Client: The target is a glycosyltransferase family 25 protein from Alcaligenaceae: MKIFVINMKTSVDRRARIQQELLGFDYEFFVADNLKEEPNHFIYSLYNPNKTKKYKGYQLTVPELGVFASHISLWRKCIELDESILILEDNIEVSNDLLGYLDTVKTLADKYGMLKLCNLFDCEYKVVEGIDEKYQVATYMNKTGLGAQAYVITPRVAQVYLDFVPGFFEPVDDFMEHEWRTKQTVYNVIPNLVNRADVSSTIGRRKVKDGARVWSKIIPEVYRCYIRFQRAIYNKRYK

The starting binder is a nanobody: EVQLVESGGGVVQPGGSLRLSCVASRITSSLSFTAWYRQTPGNQRDWLATIISRNYISYADSVKGRFTVSRDNAKNTVYLQMNSLRPEDTALYYCRDYVNNYWGQGTLVTVSS

Here is the predicted structure of the unmutated complex.
Amino acid sequence: MKIFVINMKTSVDRRARIQQELLGFDYEFFVADNLKEEPNHFIYSLYNPNKTKKYKGYQLTVPELGVFASHISLWRKCIELDESILILEDNIEVSNDLLGYLDTVKTLADKYGMLKLCNLFDCEYKVVEGIDEKYQVATYMNKTGLGAQAYVITPRVAQVYLDFVPGFFEPVDDFMEHEWRTKQTVYNVIPNLVNRADVSSTIGRRKVKDGARVWSKIIPEVYRCYIRFQRAIYNKRYK
Amino acid sequence: EVQLVESGGGVVQPGGSLRLSCVASRITSSLSFTAWYRQTPGNQRDWLATIISRNYISYADSVKGRFTVSRDNAKNTVYLQMNSLRPEDTALYYCRDYVNNYWGQGTLVTVSS
Repeated sequence: MKIFVINMKTSVDRRARIQQELLGFDYEFFVADNLKEEPNHFIYSLYNPNKTKKYKGYQLTVPELGVFASHISLWRKCIELDESILILEDNIEVSNDLLGYLDTVKTLADKYGMLKLCNLFDCEYKVVEGIDEKYQVATYMNKTGLGAQAYVITPRVAQVYLDFVPGFFEPVDDFMEHEWRTKQTVYNVIPNLVNRADVSSTIGRRKVKDGARVWSKIIPEVYRCYIRFQRAIYNKRYK
Repeated sequence: EVQLVESGGGVVQPGGSLRLSCVASRITSSLSFTAWYRQTPGNQRDWLATIISRNYISYADSVKGRFTVSRDNAKNTVYLQMNSLRPEDTALYYCRDYVNNYWGQGTLVTVSS
């Protein structure tokens, strides 16, 4: 299975750390764009910041947009290769088990369409099948684990995600985890085969617009209710 | 090793047209996610147009309506059709493959009377 690690060329410390973390793996770097150096980047033609501000009460950071652009490129690469790929961000730690499980997670991702190996937060899961006495495949219940740090994706799911990219207004993890939009269920390995490392964040801090505070609180709360409702419907129909 | 080759640059009068081509040196590179950039001396590369997915094409405001990106799947070639050229379009034009993260060497376009 081909493995790609998203990394900024200027992040020498992060590159050295991830190279040490991935000793014994066969992988390639995917060099992320620095959007501070490319203010006219194509991602801005895809991104709908007005919708983000309206429904989420903030703007995506420049680093978040750069990360999303890297995932889009790798989804296209997955399709060109016509085989499943493992996508990693450079802010991870791998479990001792990951190297020995690579063939297993590829087979499961080919079966289910995609497979997350890392969730950032505890959430409730519905177990789909056991892998062995330690690991299981599961889907989300009422909440999601967040993060796009490590997942296997198939060409089929990559193509579906690409079809829904124009007009995106949410971070890439929310984009994938809003399953009712794409009709692609997110499958997870639990417990995590990959964890987020304790490194400096490159995502930056989201800014909340300080204008009409009543509207800035009401619409995002209504949107969160909409998300919960849509997730509940999706879970009943497909899980 | 050079992975992308641009061609079709040259000297043209204002109001004229040129067609640039971008070809991958390897037949297995599909150019399915390709962009055009240009660069003037002393400046950063400016994004012009991207072909994304099968039929999604996006343009910078500065070239919208004058420039057209197209792809010939049989030839594995991406084109930039440039119409109504202006002196400020004088630049080195690059293609970029976002799938493999390759850049071409560039082709020079000069618009002068």

Where is the site?

Consultant: It is a largely helical surface, where the target's hydrophobic Phe42, Leu46, Ile72, Leu162 and Pro166 are accompanied by polar residues such as Asp33, Ser45, Ser73, Arg76 and Glu80. The starting nanobody, our first parent, has no reliable pose. Every structure and every gain or loss discussed here is computed, not measured. Numbering runs sequentially along each chain, without an antibody scheme.

Client: What is the predicted binding consequence of p.Arg54Asn, in CDR2?

Consultant: Decline. Neither parent nor mutant docks convincingly, so contacts cannot explain it.

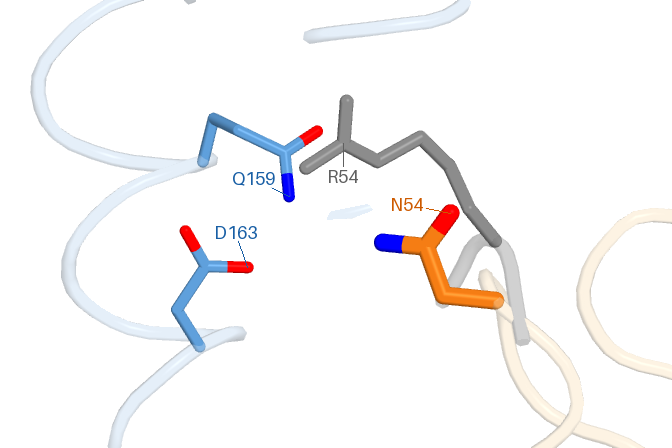
The p.Arg54Asn edit, with the old side chain gray, the new one orange, and target Gln159 and Asp163 blue. The close-ups each come from a single predicted structure, whose polar contacts are dashed; the text follows the consensus of the predictions, so the two can differ.

Client: Does p.Ser29Leu, in CDR1, give the target a stronger partner than the parent?

Consultant: No, a weaker one is predicted. The pose remains uncertain, as does the reason.

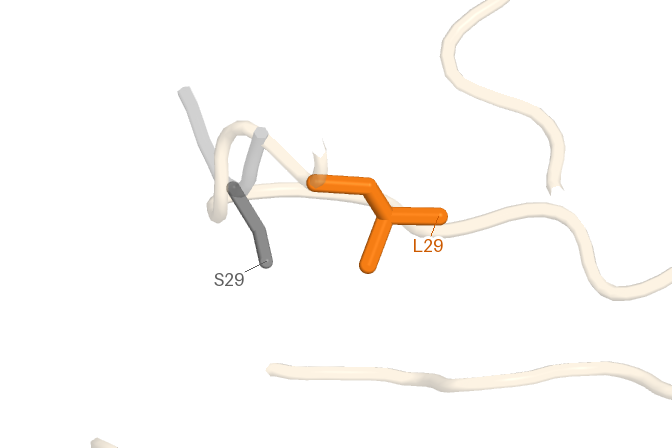
The p.Ser29Leu edit, with the old binder laid onto the new pose and no target residue near enough to draw.

Client: True or false: the CDR2 mutant p.Thr50Val binds less tightly than the parent.

Consultant: False; it is predicted to bind more tightly, and becomes the parent. A credible pose appears, with Val50 against target Phe42. Valine replaces threonine's hydroxyl with a methyl, which probably suits the aromatic ring better.

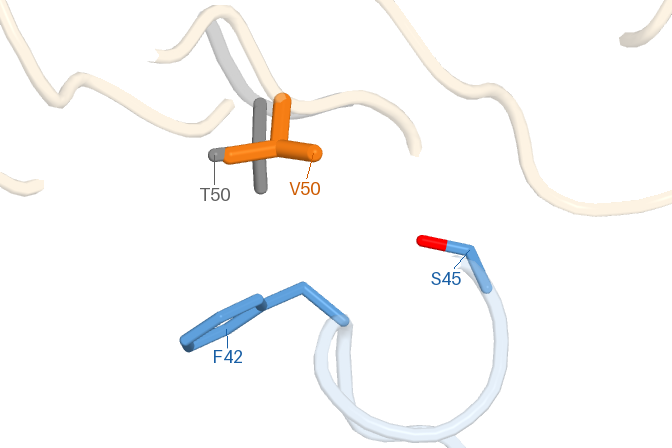
The p.Thr50Val edit with target Phe42 and Ser45.

Client: CDR1's Phe33 contacts target Phe42, Ile72, Ser73 and Arg76. CDR3's Tyr98 rests on target Phe42, and its backbone hydrogen-bonds to Ser73. Is p.Phe33Asn with p.Tyr98His expected to increase affinity?

Consultant: No; a large decrease is expected, with no dependable pose. Smaller, more polar side chains probably sacrifice packing, though this pair cannot apportion the blame.

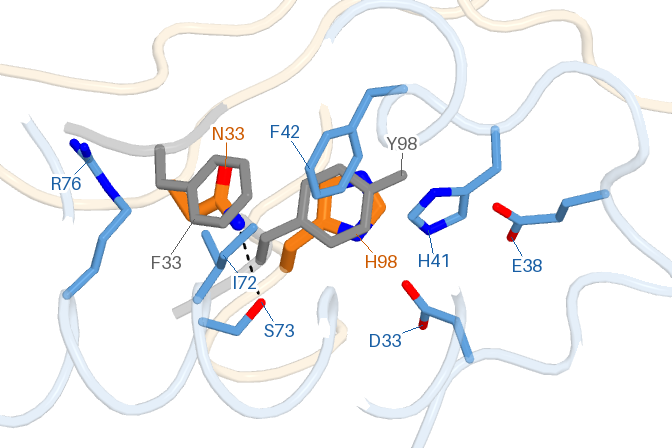
The p.Phe33Asn and p.Tyr98His edits with target residues including Phe42, Ile72, Ser73 and Arg76.

Client: Would p.Val50Ile, at the contact with target Phe42, bind less well than the parent?

Consultant: Yes, less well in the model, and the pose becomes uncertain. With threonine also behind valine, this position seems to need something nonpolar but small.

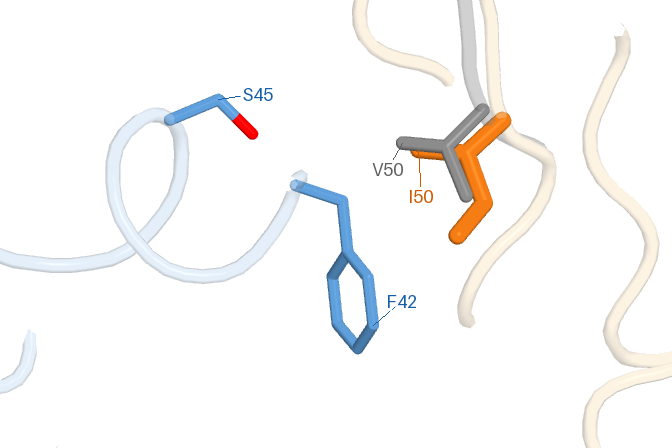
The p.Val50Ile edit with target Phe42 and Ser45.

Client: Give me a verdict on p.Tyr98Trp, which enlarges the ring lying against target Phe42.

Consultant: Decline. The predicted loss is large, and no trustworthy pose remains. The indole may be too bulky here.

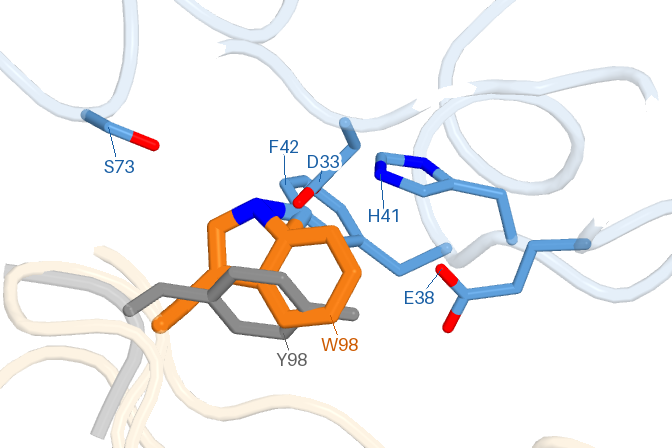
The p.Tyr98Trp edit with target residues including His41, Phe42 and Ser73.

Client: Does p.Phe33Val, replacing the ring that reaches target Phe42 and Ile72, make a stronger partner?

Consultant: No, a much weaker one is predicted, with no clear placement. Valine is hydrophobic, but probably too short to fill that space.

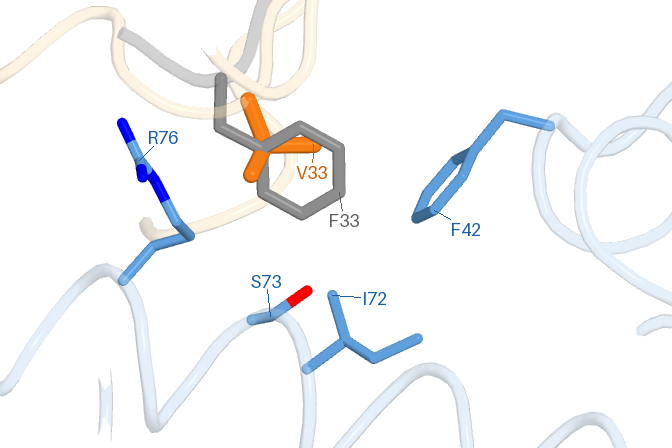
The p.Phe33Val edit with target Phe42, Ile72, Ser73 and Arg76.

Client: True or false: removing that same ring with p.Phe33Asn alone loosens binding.

Consultant: True, predicted binding is far looser, and the pose is unresolved. This edit is therefore damaging even with the binder's Tyr98 intact, presumably because a small amide cannot reproduce aromatic packing.

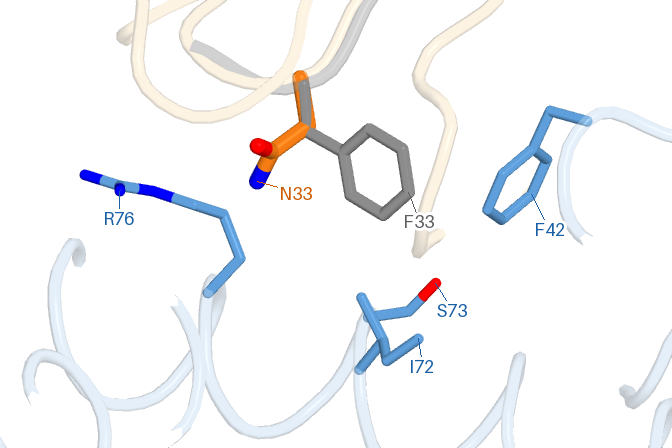
The p.Phe33Asn mutant laid onto the parent's pose, with target Phe42, Ile72, Ser73 and Arg76.

Client: CDR3's Arg96 forms a salt bridge with target Asp33. Is p.Arg96Asn together with p.Phe33Ile expected to raise affinity?

Consultant: No; a steep fall is expected, and the mutant has no reliable pose. Losing the charge and losing the ring could both matter, but neither edit is isolated.

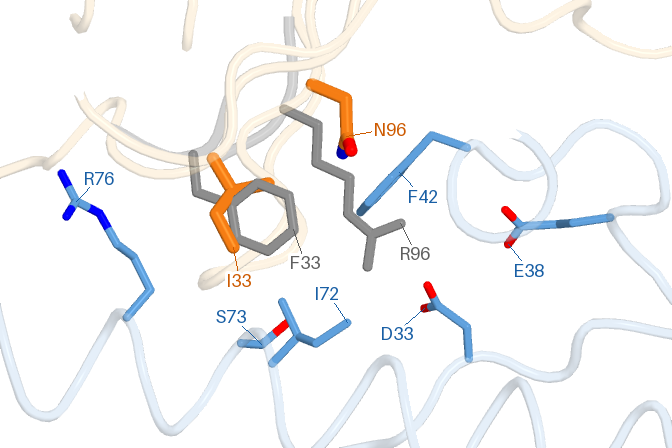
The p.Phe33Ile and p.Arg96Asn edits with target residues including Asp33, Phe42 and Ile72.

Client: CDR2's Tyr56 hydrogen-bonds to the backbone of target Ser45 and leans on Leu46 and Pro166. Would p.Tyr56Ile bind less well?

Consultant: No, it is predicted to bind far better, and becomes the parent, keeping Val50. Ile56 sits against target Leu162 and Pro166. A compact aliphatic side chain may fit this hydrophobic patch well enough to outweigh losing both the hydrogen bond and the packing of binder Asn101 against target Phe30.

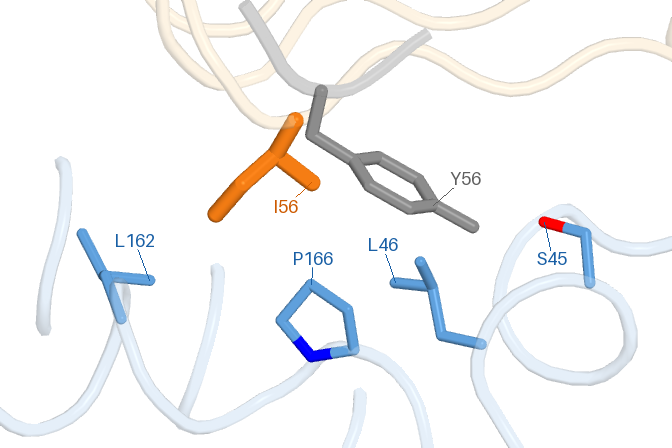
The p.Tyr56Ile edit with target Ser45, Leu46, Leu162 and Pro166.

Client: CDR2's Ile52 only grazes target Phe42, Leu46, Ile72, Arg76 and Leu162. What follows from p.Ile52Met plus p.Phe33Leu?

Consultant: Decline, and a large one by prediction. Met52 meets target Leu46 and Leu162, and its backbone bonds to Arg76, but Leu33 retains only target Ser73 and Arg76. Binder Arg96 gains a salt bridge to target Glu38, while binder Ser32 and Trp47 lose hydrogen bonds. The missing ring is a plausible cause, though methionine may contribute.

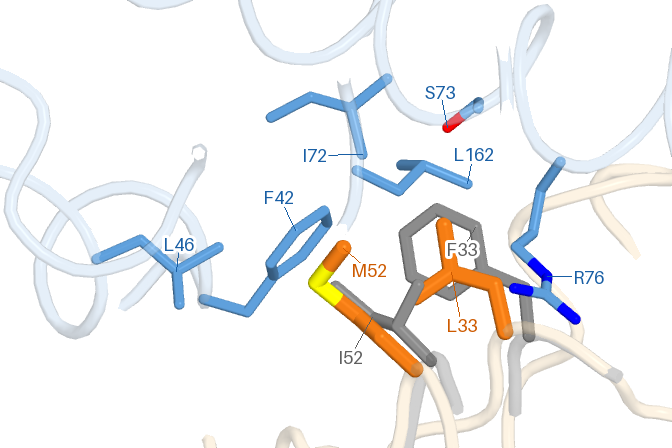
The p.Phe33Leu and p.Ile52Met edits with target residues including Phe42, Leu46, Arg76 and Leu162.

Client: CDR2's Ser58 hydrogen-bonds to target Ser45. Does p.Ser58Asn give the target a stronger partner?

Consultant: No, a weaker one, as modelled. Asn58 keeps that bond and adds packing against the same serine, so the contacts do not explain the loss.

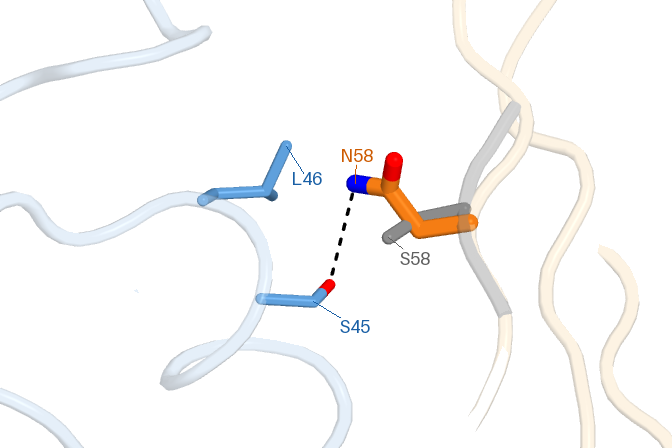
The p.Ser58Asn edit with target Ser45 and Leu46.

Client: True or false: p.Ser58Leu with p.Tyr98Phe, changing the residues that meet target Ser45 and Phe42, binds less tightly.

Consultant: True, according to the prediction. Leu58 contacts target Phe42, Ser45 and Leu46 without the hydrogen bond, and Phe98 stays on Phe42. Binder Ile52 and Val99 gain contacts, but Trp47 loses its hold on target Asn40. Lost polar interactions may outweigh the added packing; the two edits cannot be separated.

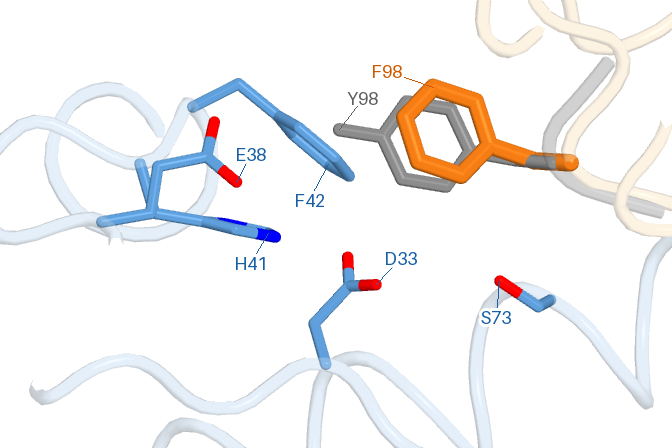
The p.Tyr98Phe edit with target residues including His41, Phe42 and Ser73.

Client: CDR1's Ser32 touches target Arg76 and hydrogen-bonds to both it and Glu80. Should p.Ser32Tyr increase affinity?

Consultant: No; a decrease is expected. Tyr32 lies against both residues but bonds to neither, suggesting that this charged pair prefers a hydroxyl held close to the binder's backbone.

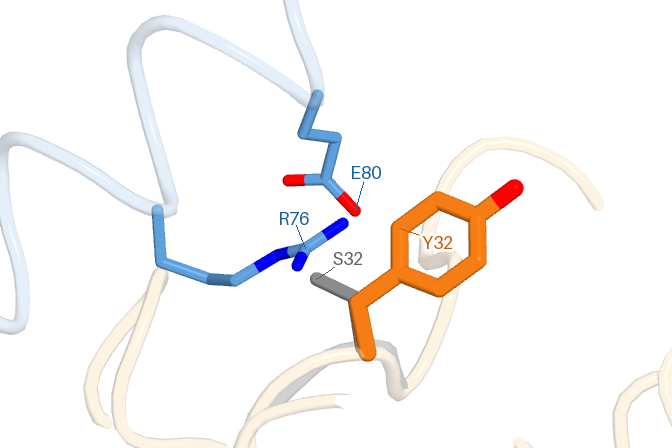
The p.Ser32Tyr edit with target Arg76 and Glu80.

Client: Would p.Tyr98Gly, removing the side chain that covers target Phe42, bind less well?

Consultant: Yes, computed binding is weaker. The Gly98 backbone bonds to target Ser73 and binder Ile56 gains target Leu46, but position 98 no longer reaches Phe42, and binder Phe33 loses target Ile72. Glycine probably leaves this region underfilled.

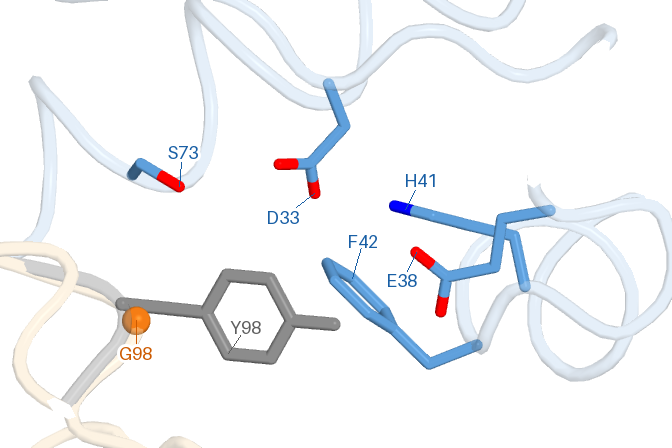
The p.Tyr98Gly edit with target residues including His41, Phe42 and Ser73.

Client: Binder Arg54 has no consistent target contact, while Tyr98 rests on target Phe42. What is your a verdict on p.Arg54Pro with p.Tyr98Met?

Consultant: Improvement. That prediction carries both edits forward. Met98 lies against target Phe42, its backbone bonded to Ser73, while Pro54 just brushes target Gln159. The backbone of binder Ser53 gains a bond to target Arg76, although binder Tyr37 and Ile56 lose packing against target Glu38 and Leu162, respectively. Proline may stiffen CDR2, and flexible methionine may fit better than a ring, but neither can take sole credit.

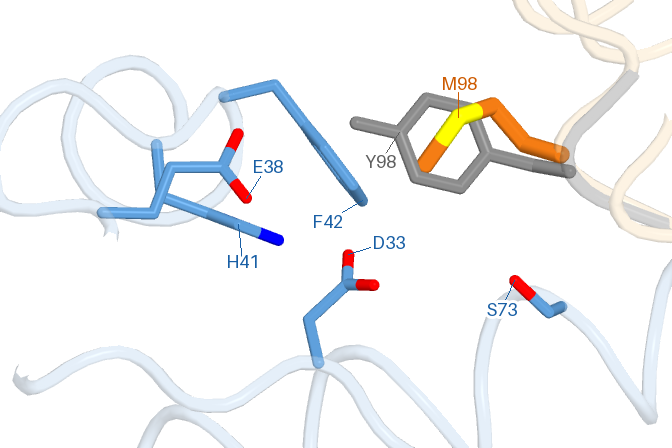
The p.Tyr98Met edit with target residues including His41, Phe42 and Ser73.

Client: Which design comes out best overall?

Consultant: The one carrying p.Thr50Val, p.Arg54Pro, p.Tyr56Ile and p.Tyr98Met, which has a confidently modelled interface and is predicted to bind far better than the start: EVQLVESGGGVVQPGGSLRLSCVASRITSSLSFTAWYRQTPGNQRDWLAVIISPNIISYADSVKGRFTVSRDNAKNTVYLQMNSLRPEDTALYYCRDMVNNYWGQGTLVTVSS

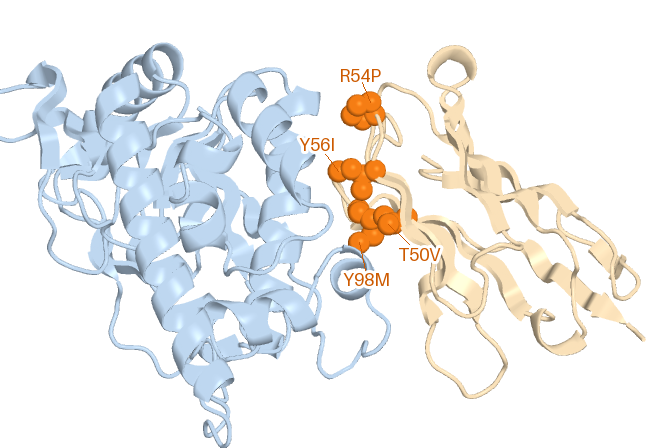
The whole final complex, with the target pale blue, the binder pale orange and the changed side chains as orange spheres.

Client: So what does this target want from a binder?

Consultant: The predictions favor closely fitted hydrophobic packing around target Phe42, supplied by the binder's aromatic Phe33, small Val50, framework Trp47 and Met98, the last favored in combination with Pro54. They also favor aliphatic Ile56 against target Pro166.

Around that core, they favor small hydrogen-bonding residues: binder Ser32 for target Arg76 and Glu80, and binder Ser58 for target Ser45. The best model also keeps the salt bridge from binder Arg96 to target Asp33.

They argue against replacing the binder's Phe33, enlarging its residues 32, 50 or 58, or putting tryptophan or glycine at 98. On this surface, extra contacts alone do not ensure better predicted binding.